# Designing a minibinder for a pentapeptide repeat protein

An exposed β-strand poses two chemical problems: its backbone needs hydrogen-bond partners, and its nonpolar side chains need cover from water. Such a strand, flanked by loops, formed the site on this target, a pentapeptide repeat-containing protein from Nostoc sphaeroides.

Target sequence: MRPHTAFRLCLYSSQKLQGANLVGALLFEVDLSEADLTGVDLTEAHLEKASLQGATLKGASFDSAELLQTNLSGADLTRADLSFTRLKEAIIFDTKFQDACYNRLTKFSQGFDPVSAGMRWIDID

Starting binder: QKPIEPPKGSNLNIDFNDIPLPEEIEEKIKELEEIASKPYEEFTEEDKKEIVKLKEEIKELVIKLMKENFGEKDINVSQYKLLILKQ

Predicted complex (target, then binder):
């Protein structure tokens, strides 16, 4: 048994991540394409340059997560929590955002319109 | 004899915190932790590249270990992801 450390290493099947606690996880450049991440907690996770292409992320939390340059093409973020999420330069072609939440501190790719995508505004003031 | 699967809603297949590992793997984990233990805002691009490299090396060694201990059948390397999770 290892002494206490700031991180632990886990080996997961990509089809067995539903509801996982990934809070603060270091996921930059990870390939989670097509993964089932339904209800996953990615609060404060670091997903820079990761691929979530085609992933199922229904009801996932990205609260305060870093998604700079993350590939979300074809991903399903229905009812996800994108409050405080940084999605600058994320690739969002054919990404579903129906009923996902955002607030004034959520940072989207240039040209993205969350209202047209069916997202719900959360007033944090 | 049942296949080992976590319960639905539990996605942890193998947590290496409680498992004794060969010295080669332990050394690479130690290298990874030295880089990853500083605050994220202090990570350089070189740090991130080294973390990615070490994760892949550890994954390959862990998959080899699994094949040796549980036989080589039904271990599909592309299906597994090695994740660094905050404690």
């Amino acid at each position: 048994m290892r002494p206490h450390t700031a991180f632990r290493l886990c080996l997961y099947s990509s089809q067995k991540l539903q509801g996982a606690n990934l809070v603060g996880a270091l996921l930059f450049e990870v390939d989670l394409s097509e993964a089932d991440l339904t209800g996953v907690d990615l609060t404060e996770a670091h997903l820079e340059k990761a691929s979530l292409q085609g992933a199922t992320l229904k009801g996932a939390s990205f609260d305060s997560a870093e998604l700079l340059q993350t590939n979300l093409s074809g991903a399903d973020l229905t009812r996800a929590d994108l409050s405080f999420t940084r999605l600058k330069e994320a690739i969002i072609f054919d990404t579903k955002f129906q009923d996902a939440c955002y607030n004034r501190l959520t940072k989207f790719s240039q040209g993205f319109d969350p209202v047209s995508a069916g997202m719900r505004w959360i007033d944090i003031d | 004899q049942k296949p080992i699967e976590p319960p639905k809603g539990s996605n942890l297949n193998i947590d290496f915190n409680d498992i004794p590992l060969p010295e080669e793997i332990e050394e690479k984990i130690k290298e990874l932790e030295e880089i990853a233990s500083k605050p994220y805002e202090e990570f350089t691009e070189e740090d991130k590249k080294e973390i990615v490299k070490l994760k892949e090396e550890i994954k390959e060694l862990v998959i080899k270990l699994m094949k040796e201990n549980f036989g080589e059948k039904d271990i599909n390397v592309s299906q597994y992801k090695l994740l660094i999770l905050k404690q």

The 87-residue binder paired its own strand with the target's and laid two helices nearby. All structures were computed, and every verdict on binding was a prediction from a modeled interface, not a measurement. Each step altered the parent sequence, meaning the best design up to that point.

## D18F

Versus the parent sequence, D18F was predicted to be an equally good binder. Binder loop residue Asp18 had only grazed target Met1, whereas phenylalanine rested against it. Covering this chain end apparently offered little, and aspartate stayed.

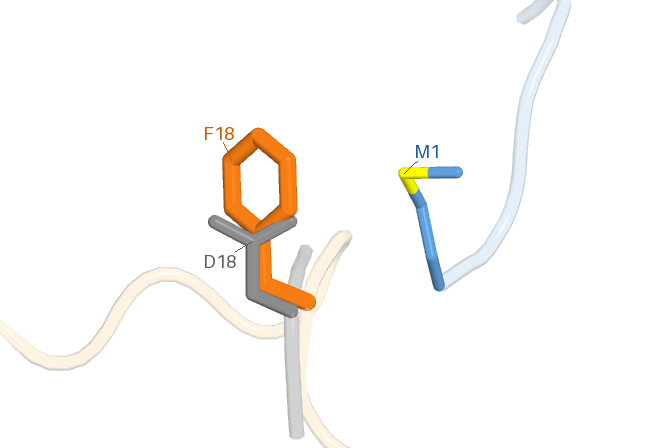
D18F beside target Met1, with the old side chain gray, the new one orange and target residues blue. These views use one predicted model apiece and draw its polar contacts as dashes; only those that persist from model to model count as bonds in the text.

## L83I

L83I improved predicted binding and was carried forward. This binder strand position kept its backbone hydrogen bond to target Cys10 and its contacts with target Tyr12 and Leu27, while isoleucine also reached target Leu22. A β-branched side chain suits a strand, and it plausibly fitted this nonpolar patch better.

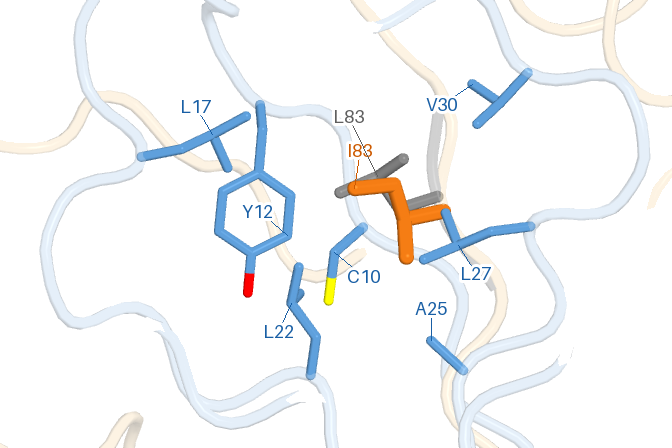
L83I among target Cys10, Tyr12, Leu22 and Leu27.

## K86F

Modeled binding under K86F was impaired, so lysine was retained. Just beyond the binder strand, Lys86 had leaned on target Leu26; phenylalanine touched both that residue and target Phe7. The added contact did not explain the decline.

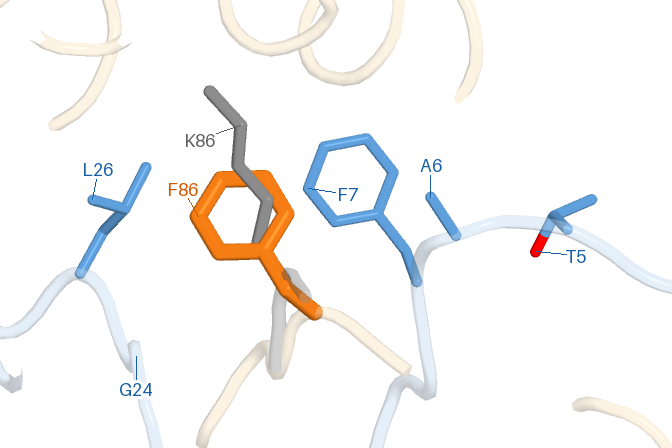
K86F near target Phe7 and Leu26.

## L85F

The L85F variant was predicted to be a much weaker binder than its parent and was dropped. Binder strand residue Leu85 had lain against target Arg8, Leu22 and Ala25, and the ring added target Cys10 and Tyr12. However, binder Asn17 and Leu32 lost their hold on target Phe7, suggesting that the bulk disturbed the surrounding fit.

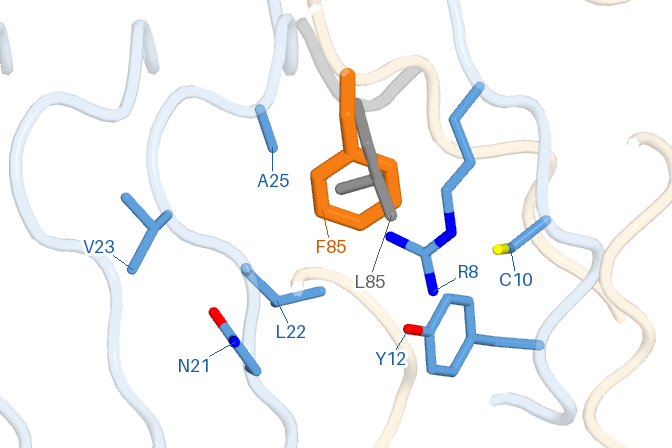
L85F among target Arg8, Cys10, Tyr12, Leu22 and Ala25.

## S10Y

S10Y had essentially no effect on predicted binding and was not kept. Binder loop residue Ser10 had brushed target Lys16, and tyrosine found no lasting partner, consistent with a position outside the main interface.

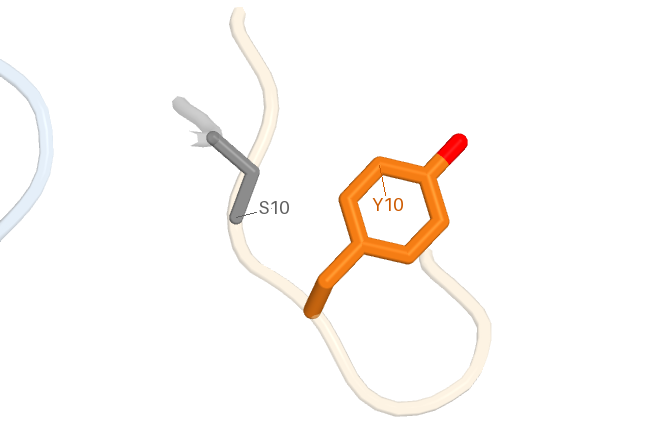
S10Y, with the old binder overlaid on the new pose and no target residue near enough to draw.

## L12F/Q79D/K81N

Computed binding under L12F/Q79D/K81N was improved, and all three substitutions entered the parent sequence. In the binder loops, position 12 still only skimmed the target strand, and position 79 kept its backbone bonding to target Ser14. On the binder strand, Asn81 remained paired with target Tyr12 but touched target Val30, giving up lysine's contacts with target Ser14 and Asp31. No single substitution could be credited.

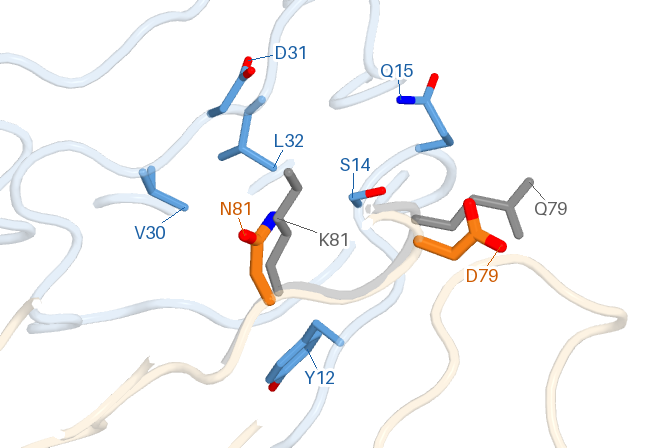
K81N and Q79D near target Tyr12, Ser14, Val30 and Asp31.

## E33L

Against the parent sequence, E33L was expected to bind equally well. In the binder's first helix, Glu33 had hydrogen-bonded to target Thr5 and touched target Phe7. Leucine lost the bond but contacted target Phe7 and Arg8, apparently an even trade. Glutamate remained.

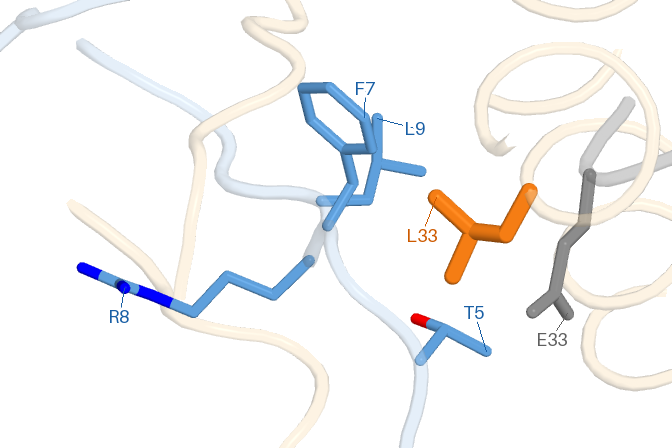
E33L beside target Thr5, Phe7 and Arg8.

## D79F

D79F weakened predicted binding and was discarded. Binder position 79 kept its backbone bonds to target Ser14, but the neighboring binder Ser78 lost its own. The ring gained no partner and may have unsettled the loop leading into the strand.

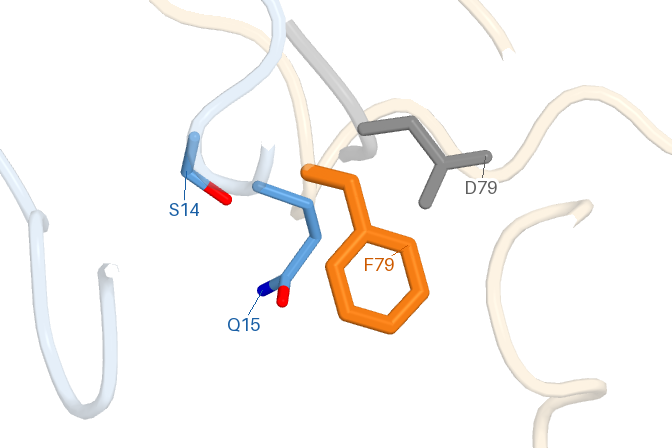
D79F beside target Ser14 and Gln15.

## L82F

Modeled binding under L82F was impaired, and leucine stayed. Binder strand residue Leu82 had nestled against target Leu9 and Leu11. Phenylalanine added target Cys10, but binder Met66 parted from target Leu11, and binder Asn11 and Tyr80 from target Tyr12. The ring probably crowded an already filled space.

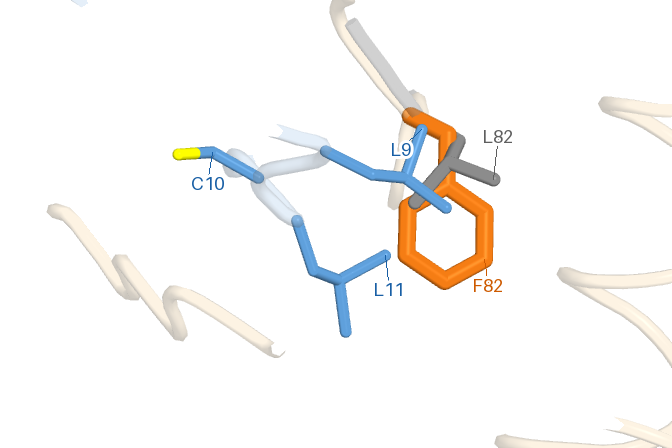
L82F against target Leu9, Cys10 and Leu11.

## Y40R

Y40R was predicted to bind more weakly than the parent sequence and was set aside. Between the binder's helices, Tyr40 had covered target Phe28 and His46 and hydrogen-bonded to target Glu48. Arginine kept only His46 of these and bonded to the backbone of target Ser64. It also approached target Arg86, so charge repulsion may have compounded the lost aromatic contact.

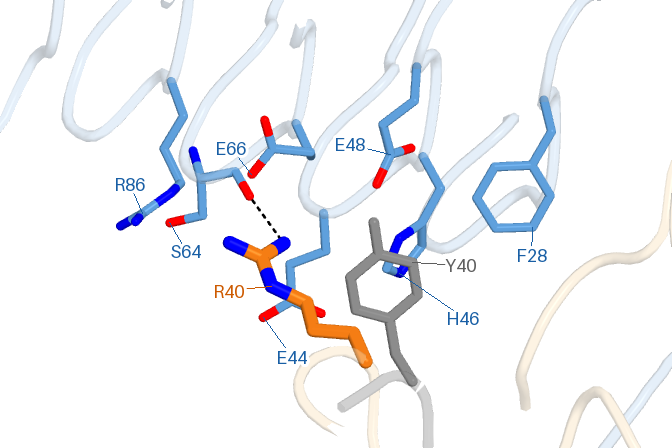
Y40R among target Phe28, His46, Glu48, Ser64 and Arg86.

## N17H/E33F/I63L

N17H/E33F/I63L greatly weakened predicted binding and was rejected. In the binder, loop residue His17 lost asparagine's faint contacts, while helical Leu63 settled more closely against target Leu11. Binder Phe33 gave up the bond to target Thr5 and lay against target Phe7 and Leu26, as binder Leu32 and Ala36 lost touch with Phe7. The ring may have displaced them, although the substitutions were not tested separately.

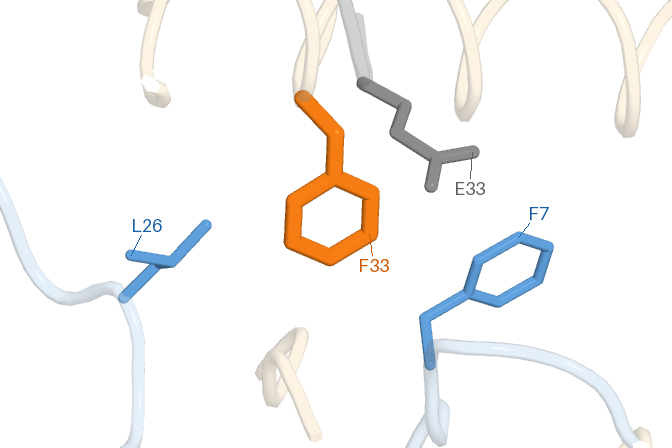
E33F near target Phe7 and Leu26, with the old binder overlaid on the new pose.

## E26M

Computed binding under E26M was preserved, and the parent sequence stood. Glu26, in the binder's first helix, had only a marginal contact with target Arg2 in this parent, and methionine made no stable one. That charge pairing seemed to contribute little.

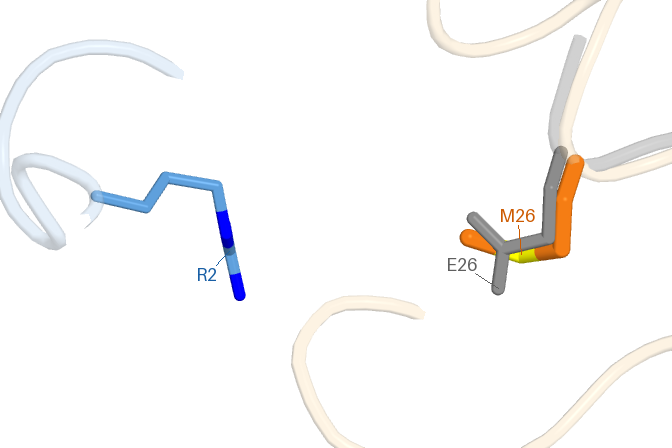
E26M near target Arg2.

## N13D/I83E/I84A

The N13D/I83E/I84A variant was predicted to be a far weaker binder and was abandoned. Binder loop residue Asp13 exchanged contact with target Tyr12 for hydrogen bonds to the target backbone. On the binder strand, Glu83 brought charge to a nonpolar patch and lost target Leu22, while Ala84 lost both side-chain contact and backbone bonding with target Leu26. Either strand change could have been costly, but neither was isolated.

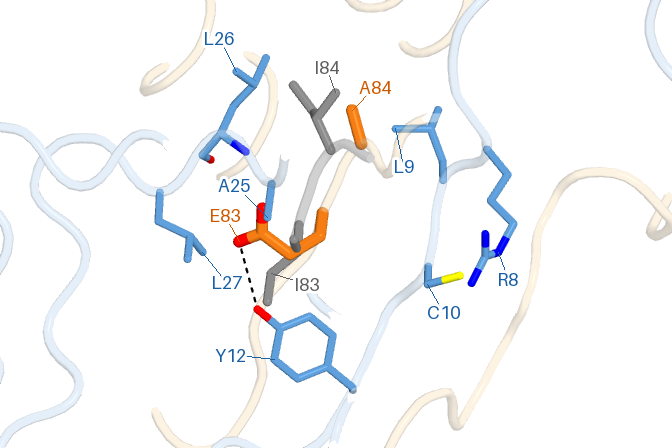
I83E and I84A near target Tyr12, Ala25, Leu26 and Leu27.

## D79Y

D79Y weakened modeled binding, so aspartate remained. Tyrosine kept the backbone bonds to target Ser14 and reached target Gln15, yet binder Ser78 lost its bond to Ser14, as it had with D79F. Both results suggested that an aromatic ring suited this loop position poorly.

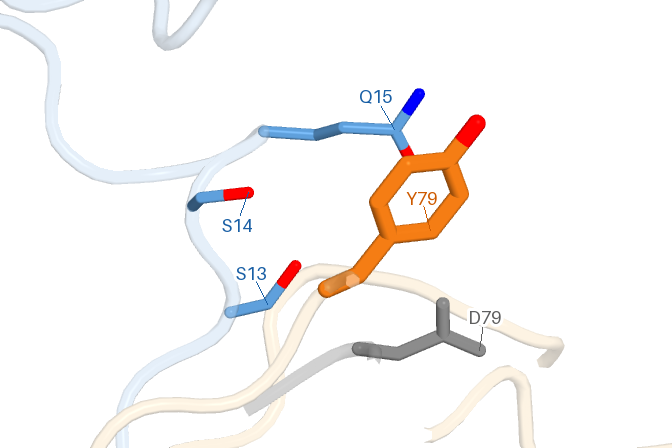
D79Y beside target Ser13, Ser14 and Gln15.

## V77P

Predicted binding under V77P was improved, and proline joined the parent sequence. Neither residue made lasting contact with the target from this binder loop. Nearby, however, binder Tyr80 and Asn81 gained hydrogen bonds to target Ser14. Proline restricts backbone rotation and may have steadied the entry to the strand.

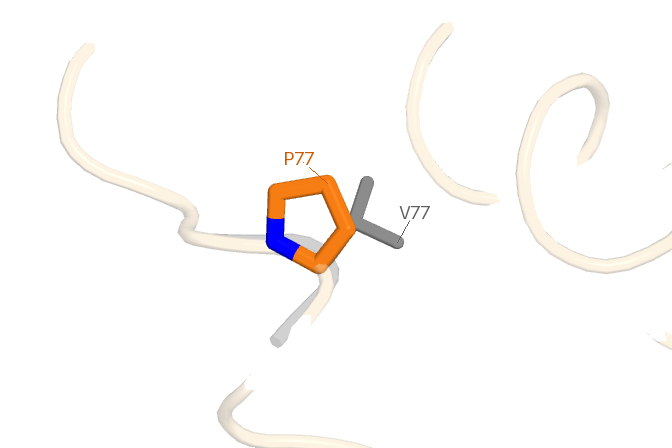
V77P, with no target residue near enough to draw.

## L85F

Versus the proline-containing parent, L85F was expected to be the weaker binder and was not adopted. The ring again added target Cys10 and Tyr12 to leucine's contacts, while binder Leu32 lost target Phe7 and Leu9. The predicted penalty was smaller than before, but again pointed to excess bulk.

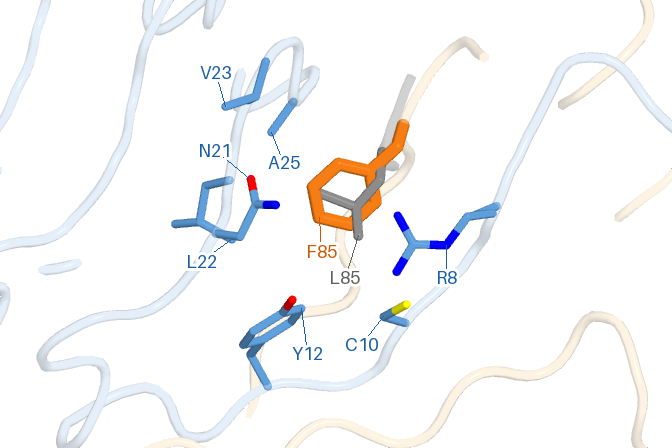
L85F among target Arg8, Cys10, Tyr12, Leu22 and Ala25.

## F12Y/L32I/E33R

F12Y/L32I/E33R sharply weakened predicted binding and was not carried forward. Binder loop residue Tyr12 lost phenylalanine's light contacts. In the binder's first helix, Ile32 kept target Phe7 but lost target Leu9, and Arg33 kept Phe7 but lost the bond to target Thr5. Binder Asn17 and Glu26 also released target Arg2. Poorer helix seating was plausible, though no one substitution could be blamed.

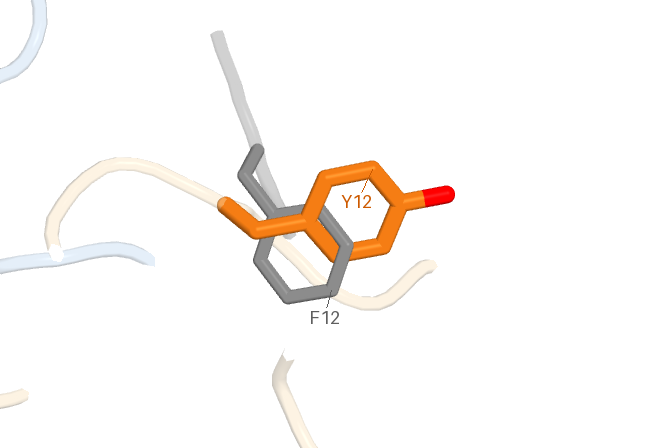
F12Y, with no target residue near enough to draw.

## What the predictions favored

The best design combined L12F/V77P/Q79D/K81N/L83I. It was predicted to bind far better than the starting binder, with a confidently modeled interface.

Final binder: QKPIEPPKGSNFNIDFNDIPLPEEIEEKIKELEEIASKPYEEFTEEDKKEIVKLKEEIKELVIKLMKENFGEKDINPSDYNLIILKQ

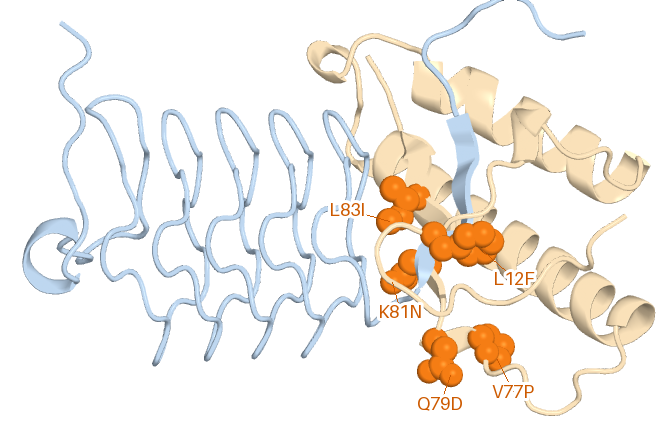
The final complex, with the target pale blue, the binder pale orange and side chains that differ from the start as orange spheres.

Backbone pairing organized the modeled interface. Binder Asn81, Ile83 and Leu85 bonded to target Tyr12, Cys10 and Arg8, while binder Ile14 and Phe16 bonded to target Leu11 and Leu9. Along the binder strand, the predictions favored aliphatic side chains: leucine at 82 and 85, and isoleucine at 83. Ile84, covering target Phe7 and Leu26, was never changed alone.

Around this core, the models favored binder Tyr40 against target Phe28 and Glu48, and a loop with Pro77 and Asp79 leading to target Ser14. Binder Leu32 covered target Phe7 and Leu9, and position 33 accepted glutamate or leucine. The substitutions tried at binder positions 10, 18 and 26 made little difference.

The predictions argued against aromatic rings at binder positions 79, 82, 85 and 86, against arginine at 40 and, less certainly, against charge at 83 or truncation at 84. In these models, the target preferred closely fitting side chains on a well-paired backbone, and additional contacts alone did not ensure a better design.